Designing a nanobody against MobB

The target was molybdopterin-guanine dinucleotide biosynthesis protein MobB from Secundilactobacillus, possibly a single domain of it: MATSFQIIGFKKSGKTAVTEEVTQILTQRGFNVSVFKHDRHRATMDKAGTDTDRFTNAGAENVILQSDSGLFLHRTASSPLDLTQIIQWLGREADLVLVEGYKMASFKKLVLLRPSDHRSDFMTVSNIVRFASLQDHPEADLVGQTAIVDWLINTLTKGENDD

The starting nanobody, numbered sequentially along the chain, was: QVQLVESGGGLVQAGGSLRLSCAASRRIFDDDAMAWFRQAPGKEREFVAKIRWGSGSTTYGDSVKGRFTISRDKGKNTVYLQMDSLKPEDTAVYYCAAYILITEGGIPYPSVYWGQGTQVTVSS

The two are predicted to dock like this:
């Protein structure tokens, strides 16, 4: 079962950019990478006027589209799923699962600090391995997107040949 | 750790076929995967195909989809690449790769190991 690792931080801390670049590099190296994103904000889940959107508006709480392009699932049911089980399911078909956000989960994680953030903003968060920032930050262990991405790749994979 | 031995490369005319083999020095487990990459002179290494060892699930690079087939023999710890309808653009060194979970401190980490490569040359 693949290891899960979290990248957390407040909005505009660079979570998406870091997660995207790590995913791109590892995918180019042939790893299968899955990404789970937890967003506390309301998000636009489907495109207006599509068949799947029409089914949701008609009252379907779960809509699945299987096509040649892939699988799309849109769930609007009010009862929450067990997100840990979803992340575990992603790990069955992946070499690594990156979890963007979901700060109250117990996976090992890196915290991205914005210039105004402090380590104390995360004192209730478990299993923090490093604090980092895209900008200069006196409380960051790692500074700059390149250093953060390099550290993540070296931490998350092992036993590689140099080429 | 893991040694990978490729075989089956050579010279073939355009439109022809070759079958590559890669034997692993240790057992490949169901959570592992094996893959083929290739590198043409002056180009970056390119993904060709990958197979999950347990499920047999496959993925292919766009340039080879429909022409190449990856398969495995679990009993021989061997992955194969059947290459049909070969083109001069397929000329490259073909590398076998193994994606192995390594457990350290009770935690599985993905790793990749590479073979030394086998030359495939497609003449026009």
């Amino acid at each position: 079962m693949a290891t899960s690792f979290q990248i957390i931080g407040f909005k505009k801390s660079g979570k998406t950019a870091v997660t995207e670049e790590v995913t791109q590099i590892l995918t180019q190296r042939g790893f299968n990478v899955s990404v789970f994103k937890h967003d506390r904000h309301r998000a636009t889940m489907d495109k207006a006027g599509t068949d799947t959107d029409r089914f949701t508006n008609a009252g379907a709480e779960n809509v699945i589209l299987q096509s040649d392009s892939g699988l799309f699932l849109h769930r609007t049911a009010s009862s929450p799923l067990d997100l840990t089980q979803i992340i575990q399911w992603l790990g069955r078909e992946a070499d690594l699962v990156l979890v963007e956000g979901y700060k109250m989960a117990s996976f090992k994680k890196l915290v991205l600090l914005r210039p105004s953030d402090h380590r104390s903003d995360f004192m209730t968060v478990s299993n923090i391995v490093r604090f980092a920032s895209l900008q200069d930050h006196p409380e960051a262990d790692l500074v700059g997107q390149t250093a953060i991405v390099d550290w993540l790749i070296n931490t998350l994979t092992k036993g590689e040949n140099d080429d | 750790q893991v040694q990978l031995v490729e075989s089956g490369g050579g010279l073939v005319q355009a439109g022809g076929s070759l079958r590559l083999s890669c034997a692993a020095s240790r057992r490949i487990f169901d959570d592992d995967a094996m893959a083929w990459f290739r590198q043409a002179p002056g180009k970056e290494r390119e993904f060709v195909a990958k197979i999950r060892w347990g499920s047999g699930s496959t993925t292919y690079g766009d340039s080879v989809k429909g022409r190449f087939t990856i398969s495995r023999d679990k009993g021989k710890n061997t992955v194969y690449l059947q290459m049909d309808s070969l083109k001069p653009e397929d000329t490259a060194v073909y590398y076998c790769a193994a994606y192995i979970l390594i457990t350290e401190g009770g935690i599985p980490y993905p790793s990749v190991y590479w073979g030394q490569g086998t030359q495939v040359t497609v003449s026009s």

All structures and binding effects described here were predicted by computation, not measured.

1. The first mutant, p.Ser111Glu, was a predicted regression from the starting design, which stayed as the template. In the binder's CDR3, Ser111 had rested against target Lys158 and Gly159, whereas the mutant could not be placed reliably. The target's tail is acidic just beyond these residues and may have repelled the added negative charge.

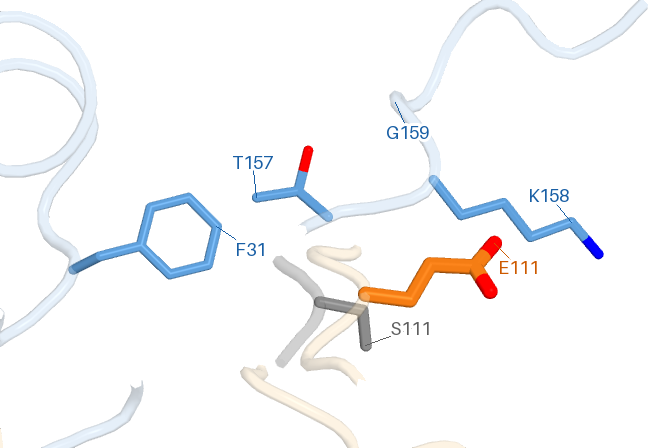
Binder p.Ser111Glu near target Lys158 and Gly159, with the old side chain gray, the new one orange and target residues blue. Here and below, any dashes link polar atoms that lie close in one sampled model; the text follows the consensus of the predictions, so the two can differ.

2. For p.Lys50Arg, the computed effect on binding was unfavorable. Lys50 in CDR2 had hydrogen-bonded to the target's Gly30 backbone and Asn32, and formed a salt bridge with its Asp95. Arginine kept the charge but gave no dependable pose, perhaps because its broad guanidinium group fitted poorly among these partners.

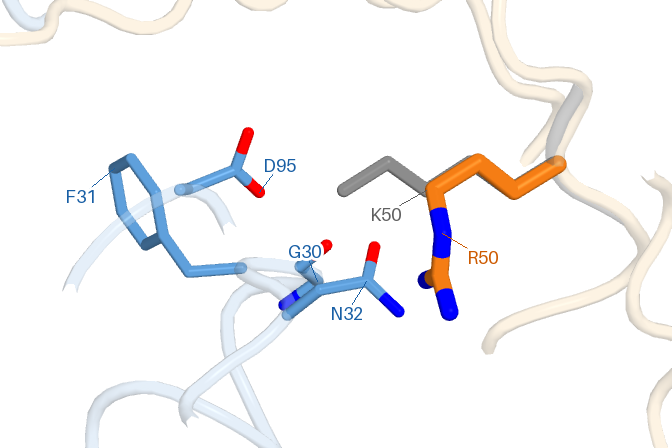
Binder p.Lys50Arg, overlaid on the earlier design's pose, with target Gly30, Asn32 and Asp95.

3. With p.Leu101Arg, the binder was expected to bind more avidly than the template. Leu101 in CDR3 had made no lasting contact, while arginine hydrogen-bonded to the backbone of target Ala94. A long hydrogen-bond donor apparently suited this acidic loop, although binder Lys50 and Trp114 lost some packing. This mutant became the template.

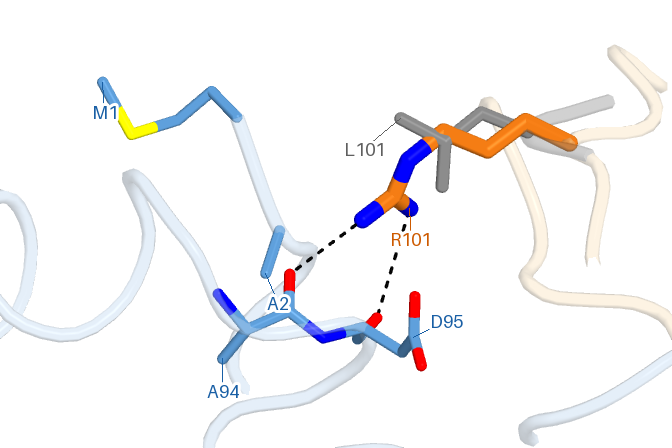
Binder p.Leu101Arg with target Met1, Ala2, Ala94 and Asp95.

4. The change p.Val112Thr was a large predicted step backward. Val112 in CDR3 had leaned on target Phe31, and the mutant had no trustworthy pose. Threonine has nearly the shape of valine but trades a methyl for a hydroxyl, suggesting that this spot needed a nonpolar surface.

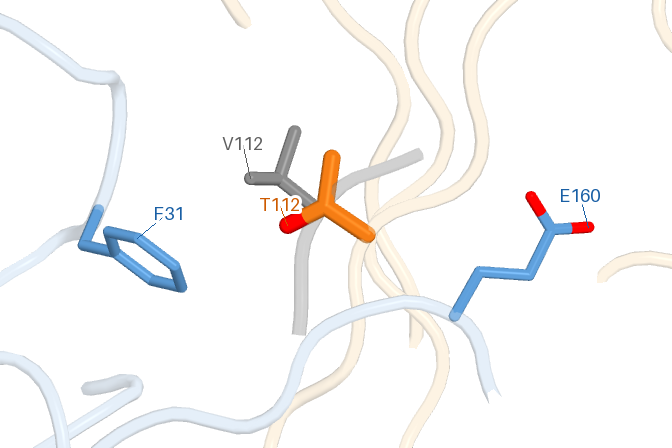
Binder p.Val112Thr with target Phe31 and Glu160.

5. The computed verdict on p.Thr103Tyr/p.Ser111His was favorable. Binder position 103 made no persistent contact before or after. Ser111 had only rested on target Lys158, but histidine hydrogen-bonded to the backbone of Thr157, Lys158 and Glu160, while neighboring binder Pro110 lost its backbone bond to Lys158. The contacts pointed toward histidine, though it was not tested alone. Both changes entered the template.

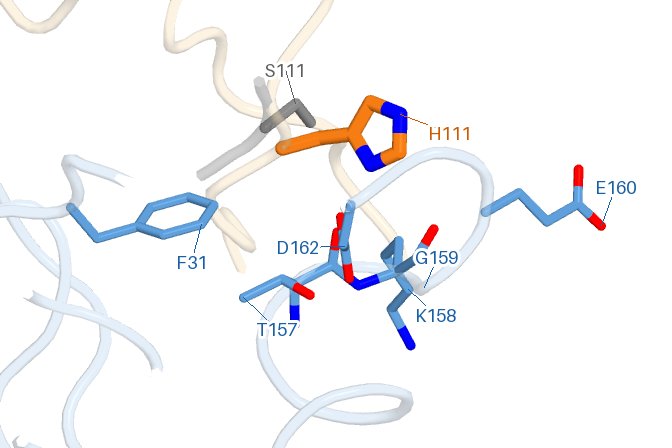
Binder p.Ser111His with target Thr157, Lys158, Gly159 and Glu160.

6. The p.Tyr99Leu mutant was predicted to bind far less avidly than the template. Tyr99 in CDR3 had hydrogen-bonded to the backbone of target Arg29, at the end of a helix, and covered Gly30 and Phe31. Leucine offered neither the hydroxyl nor the reach, which may explain why its pose remained uncertain.

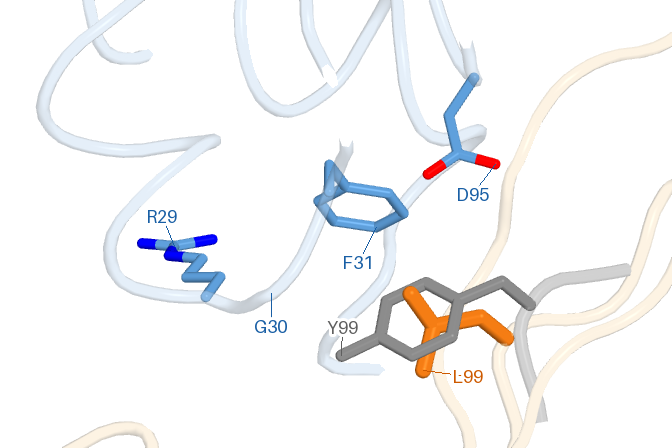
Binder p.Tyr99Leu with target Arg29, Gly30 and Phe31.

7. The pair p.Ser57Lys/p.His111Val was modelled as a regression. In CDR2, lysine only grazed target Glu93, as serine had. Val111 lay against target Lys158 but could not make histidine's side-chain hydrogen bonds to the tail. That loss was the likelier cause, even though the backbone bond from binder Pro110 returned.

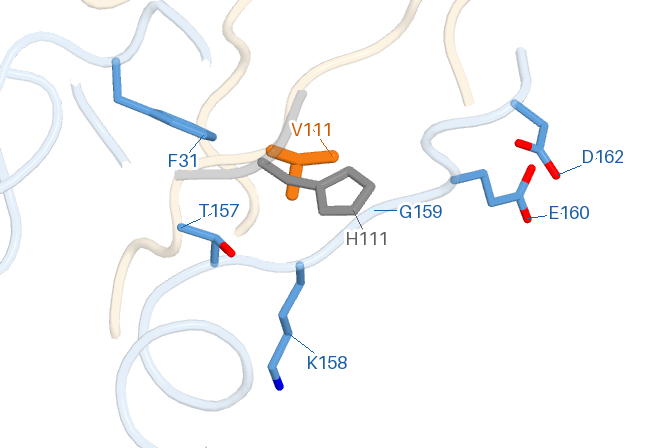
Binder p.His111Val with target Thr157, Lys158, Gly159 and Glu160.

8. For p.Tyr99Met/p.Tyr109Arg, the prediction was strongly unfavorable, and no reliable pose emerged. The binder gave up the tyrosine at target Arg29 to Phe31, along with a CDR3 ring that had lain across Leu156 and Lys158. Arginine might be unwelcome beside that lysine, but the two effects could not be separated.

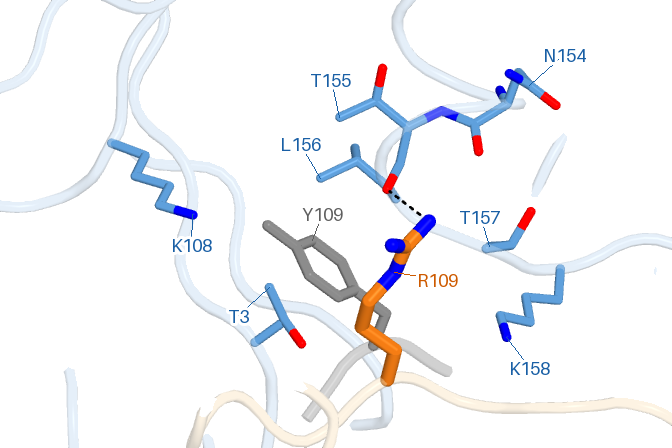
Binder p.Tyr109Arg with target Thr3, Lys108, Leu156 and Lys158.

9. With p.Ser57Gly, the binder was expected to bind about as avidly as the template, which was retained. Serine had just brushed target Glu93, and glycine made no regular contact. Binder Lys50 also lost its packing against Asn32. The serine side chain seemed to contribute little here.

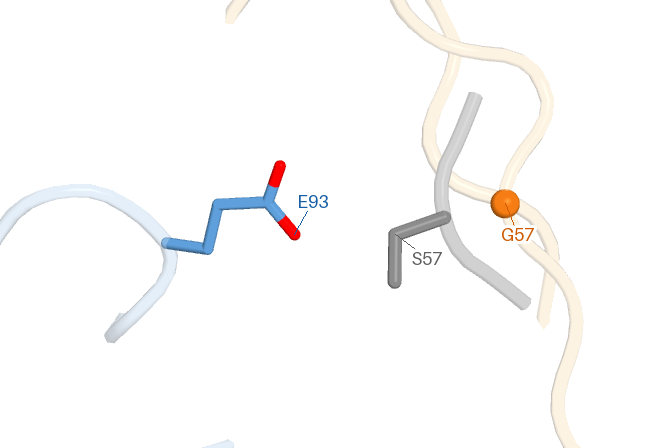
Binder p.Ser57Gly with target Glu93.

10. The change p.Tyr99Phe was a steep predicted regression, with the binder's placement left in doubt. Phenylalanine kept the ring that had covered target Gly30 and Phe31 and removed only the hydroxyl. In this template, therefore, the hydrogen bond to the Arg29 backbone appeared important.

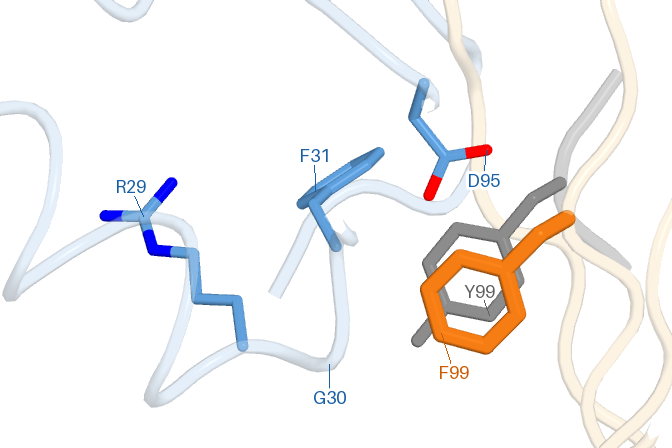
Binder p.Tyr99Phe with target Arg29, Gly30 and Phe31.

11. The double reversion p.Arg101Leu/p.His111Ser was computed to be unfavorable. Leucine lost arginine's hydrogen bonds to the backbone of target Ala94 and Asp95. Serine rested on Lys158 without histidine's bonds to the tail. Binder Tyr103 was still present, so it could not sustain the predicted gains by itself.

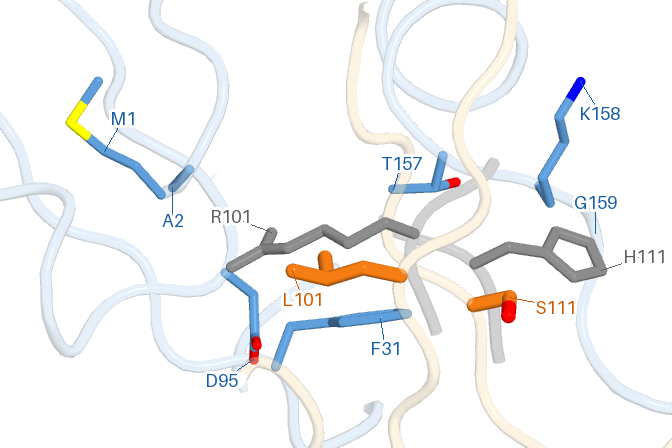
Binder p.Arg101Leu/p.His111Ser with target Asp95, Thr157 and Lys158.

12. The p.Tyr99Met/p.Arg101Tyr mutant was predicted to bind much less avidly than the template. It replaced the binder side chains that had bonded to the target backbone at Arg29 and at Ala94 and Asp95. Without a credible pose, neither change could be blamed individually.

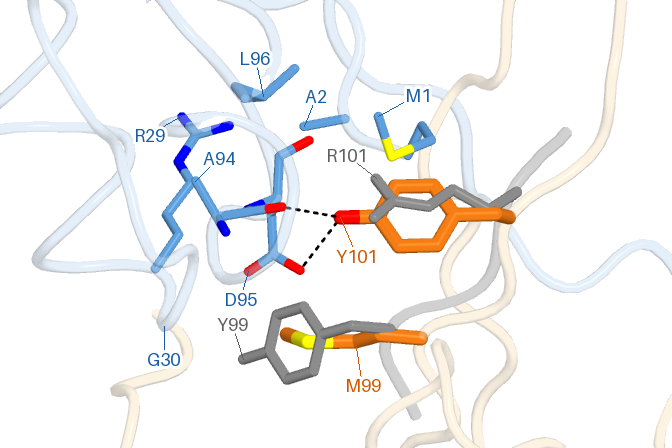
Binder p.Tyr99Met/p.Arg101Tyr with target Arg29, Gly30, Ala94 and Asp95.

13. The pair p.Arg52Tyr/p.Tyr109Ser marked a large modelled decline and gave no settled pose. Arg52 in CDR2 had formed a salt bridge with target Asp95, which neutral tyrosine could not reproduce. Serine was probably too small to cover target Leu156 and Lys158 as Tyr109 had. Either loss could have been responsible.

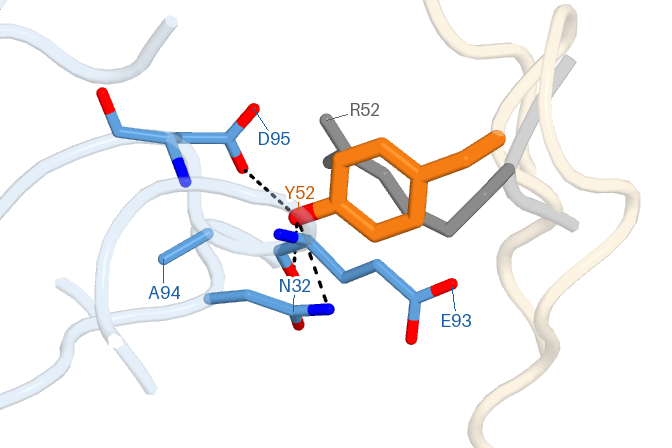
Binder p.Arg52Tyr with target Asn32, Glu93 and Asp95.

14. For p.Ile107Leu, the computed call was favorable. Both isomers, in CDR3, sat against target Thr3 and Lys108. Binder Tyr109 gained contact with Thr3, while framework Phe37 lost contact with Arg29 and Gly30. Leucine's different branching may have eased the loop's fit, but the contacts did not clearly explain the gain. The template now carried Leu107.

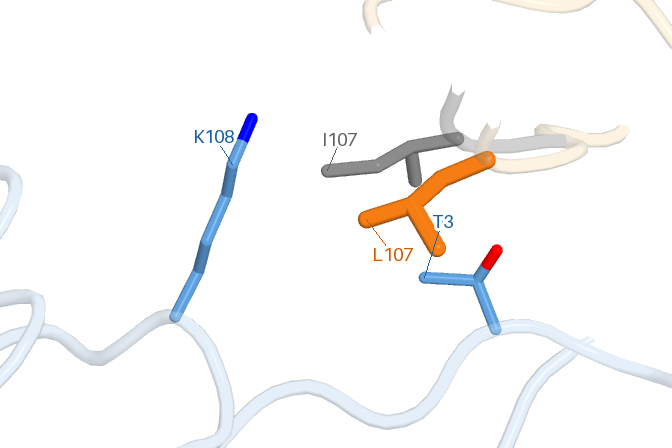
Binder p.Ile107Leu with target Thr3 and Lys108.

15. With p.Tyr99Met alone, the binder was expected to bind far less avidly than the template. Methionine still touched target Phe31 but lost the Arg29 hydrogen bond and the contact with Gly30. Binder Arg52 also let go of target Asn32 and Glu93. Framework Phe37 and Phe47 picked up Arg29 and Gly30, respectively, apparently without making up the loss.

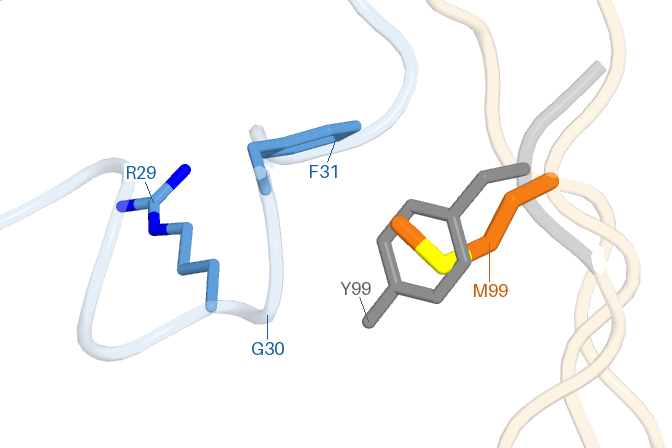
Binder p.Tyr99Met with target Arg29, Gly30 and Phe31.

16. The pair p.Tyr99Met/p.Pro110Ile was a predicted improvement. Met99 lay against target Gly30. Ile110 kept proline's contacts with Phe31 and Asp95, lost Leu96, and formed backbone-to-backbone hydrogen bonds with Leu156 and Lys158. Unlike proline, isoleucine has a backbone NH to donate, which plausibly helped CDR3 pair with this stretch. Framework Arg45 also gained a salt bridge to target Asp163. Comparison with mutant 15 credited the rescue to Ile110, but did not show that Met99 helped. Both were carried into the template.

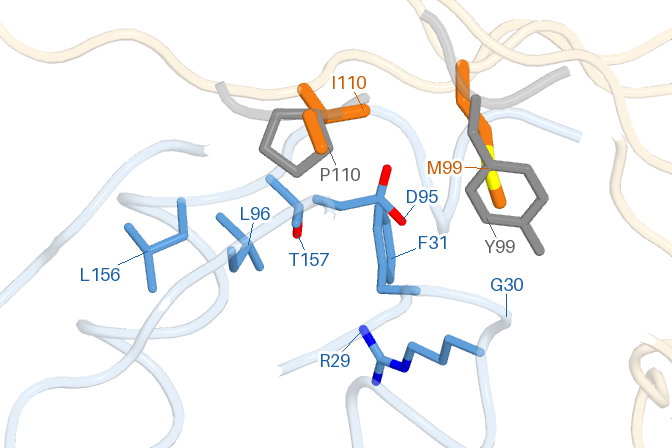
Binder p.Tyr99Met/p.Pro110Ile with target Gly30, Phe31, Asp95 and Leu156.

17. On this template, the prediction for p.Arg101Leu/p.His111Ser was strongly unfavorable. Arg101 had hydrogen-bonded to target Thr3 and the backbone of Met1 and Asp95, whereas leucine only skimmed Met1. His111 had rested on Lys158 and Gly159, while serine scarcely reached the tail. Binder Arg45 and Trp114 also lost their bonds to the tail, so the damage seemed to spread beyond the changed sites.

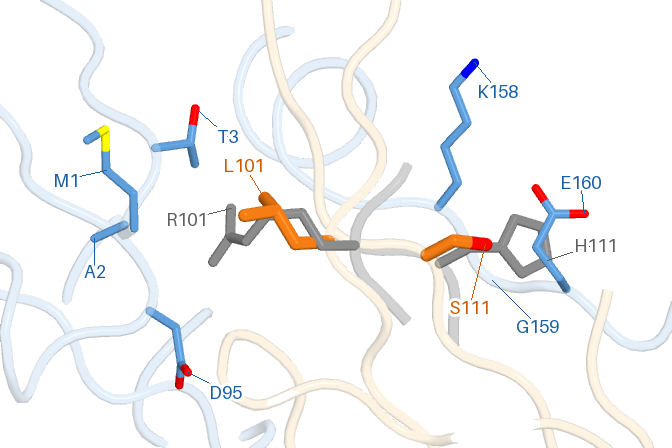
Binder p.Arg101Leu/p.His111Ser with target Met1, Thr3, Asp95 and Lys158.

18. The p.Arg101Lys/p.His111Glu mutant was expected to bind much less avidly than the template. Lysine kept the charge and the bond to the target's Met1 backbone but lost Ala2, Thr3 and Asp95, probably because its single amine could not span them as a guanidinium group did. Glutamate touched only Lys158 and again brought negative charge near the acidic tail. The share owed to each change was unresolved.

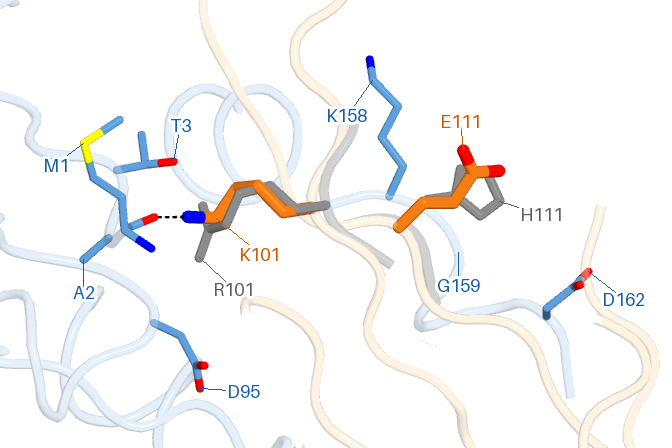
Binder p.Arg101Lys/p.His111Glu with target Met1, Thr3, Asp95 and Lys158.

The best design was mutant 16, which had a confidently modelled interface and was predicted to bind far better than the start. It carried p.Tyr99Met/p.Leu101Arg/p.Thr103Tyr/p.Ile107Leu/p.Pro110Ile/p.Ser111His: QVQLVESGGGLVQAGGSLRLSCAASRRIFDDDAMAWFRQAPGKEREFVAKIRWGSGSTTYGDSVKGRFTISRDKGKNTVYLQMDSLKPEDTAVYYCAAMIRIYEGGLPYIHVYWGQGTQVTVSS

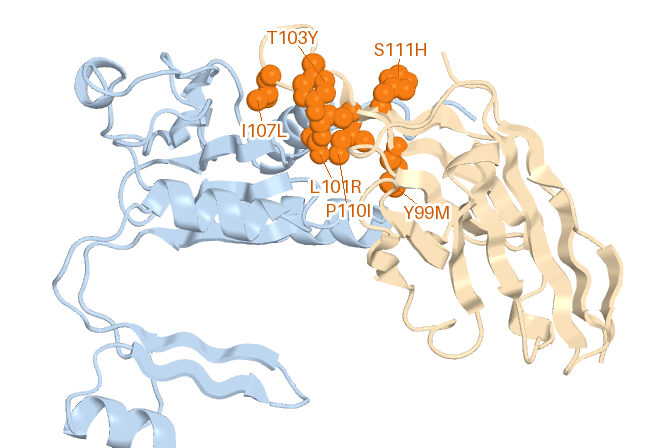
The final complex, with the target pale blue, the binder pale orange and side chains that differ from the start as orange spheres.

Overall, the predictions favored a binder that met the target's acidic Glu93 to Asp95 loop with positively charged hydrogen-bond donors. Lys50 and Arg52 supplied salt bridges, and Arg101 linked that loop to the target's N-terminus. Around target Phe31, they favored nonpolar Ile110 and Val112, whose backbones also paired with Leu156 and Lys158. Binder Leu107 against target Thr3, Phe5 and Lys108, Tyr109 over Leu156 and Lys158, and His111 beside the tail completed the preferred set, although the last two were supported only by combined changes.

The predictions argued against arginine at binder position 50, a polar side chain at 112 and an acid at 111. They also disfavored replacing Tyr99, except where methionine was accompanied by Ile110. Positions 57 and 103 showed little sign of carrying the interface.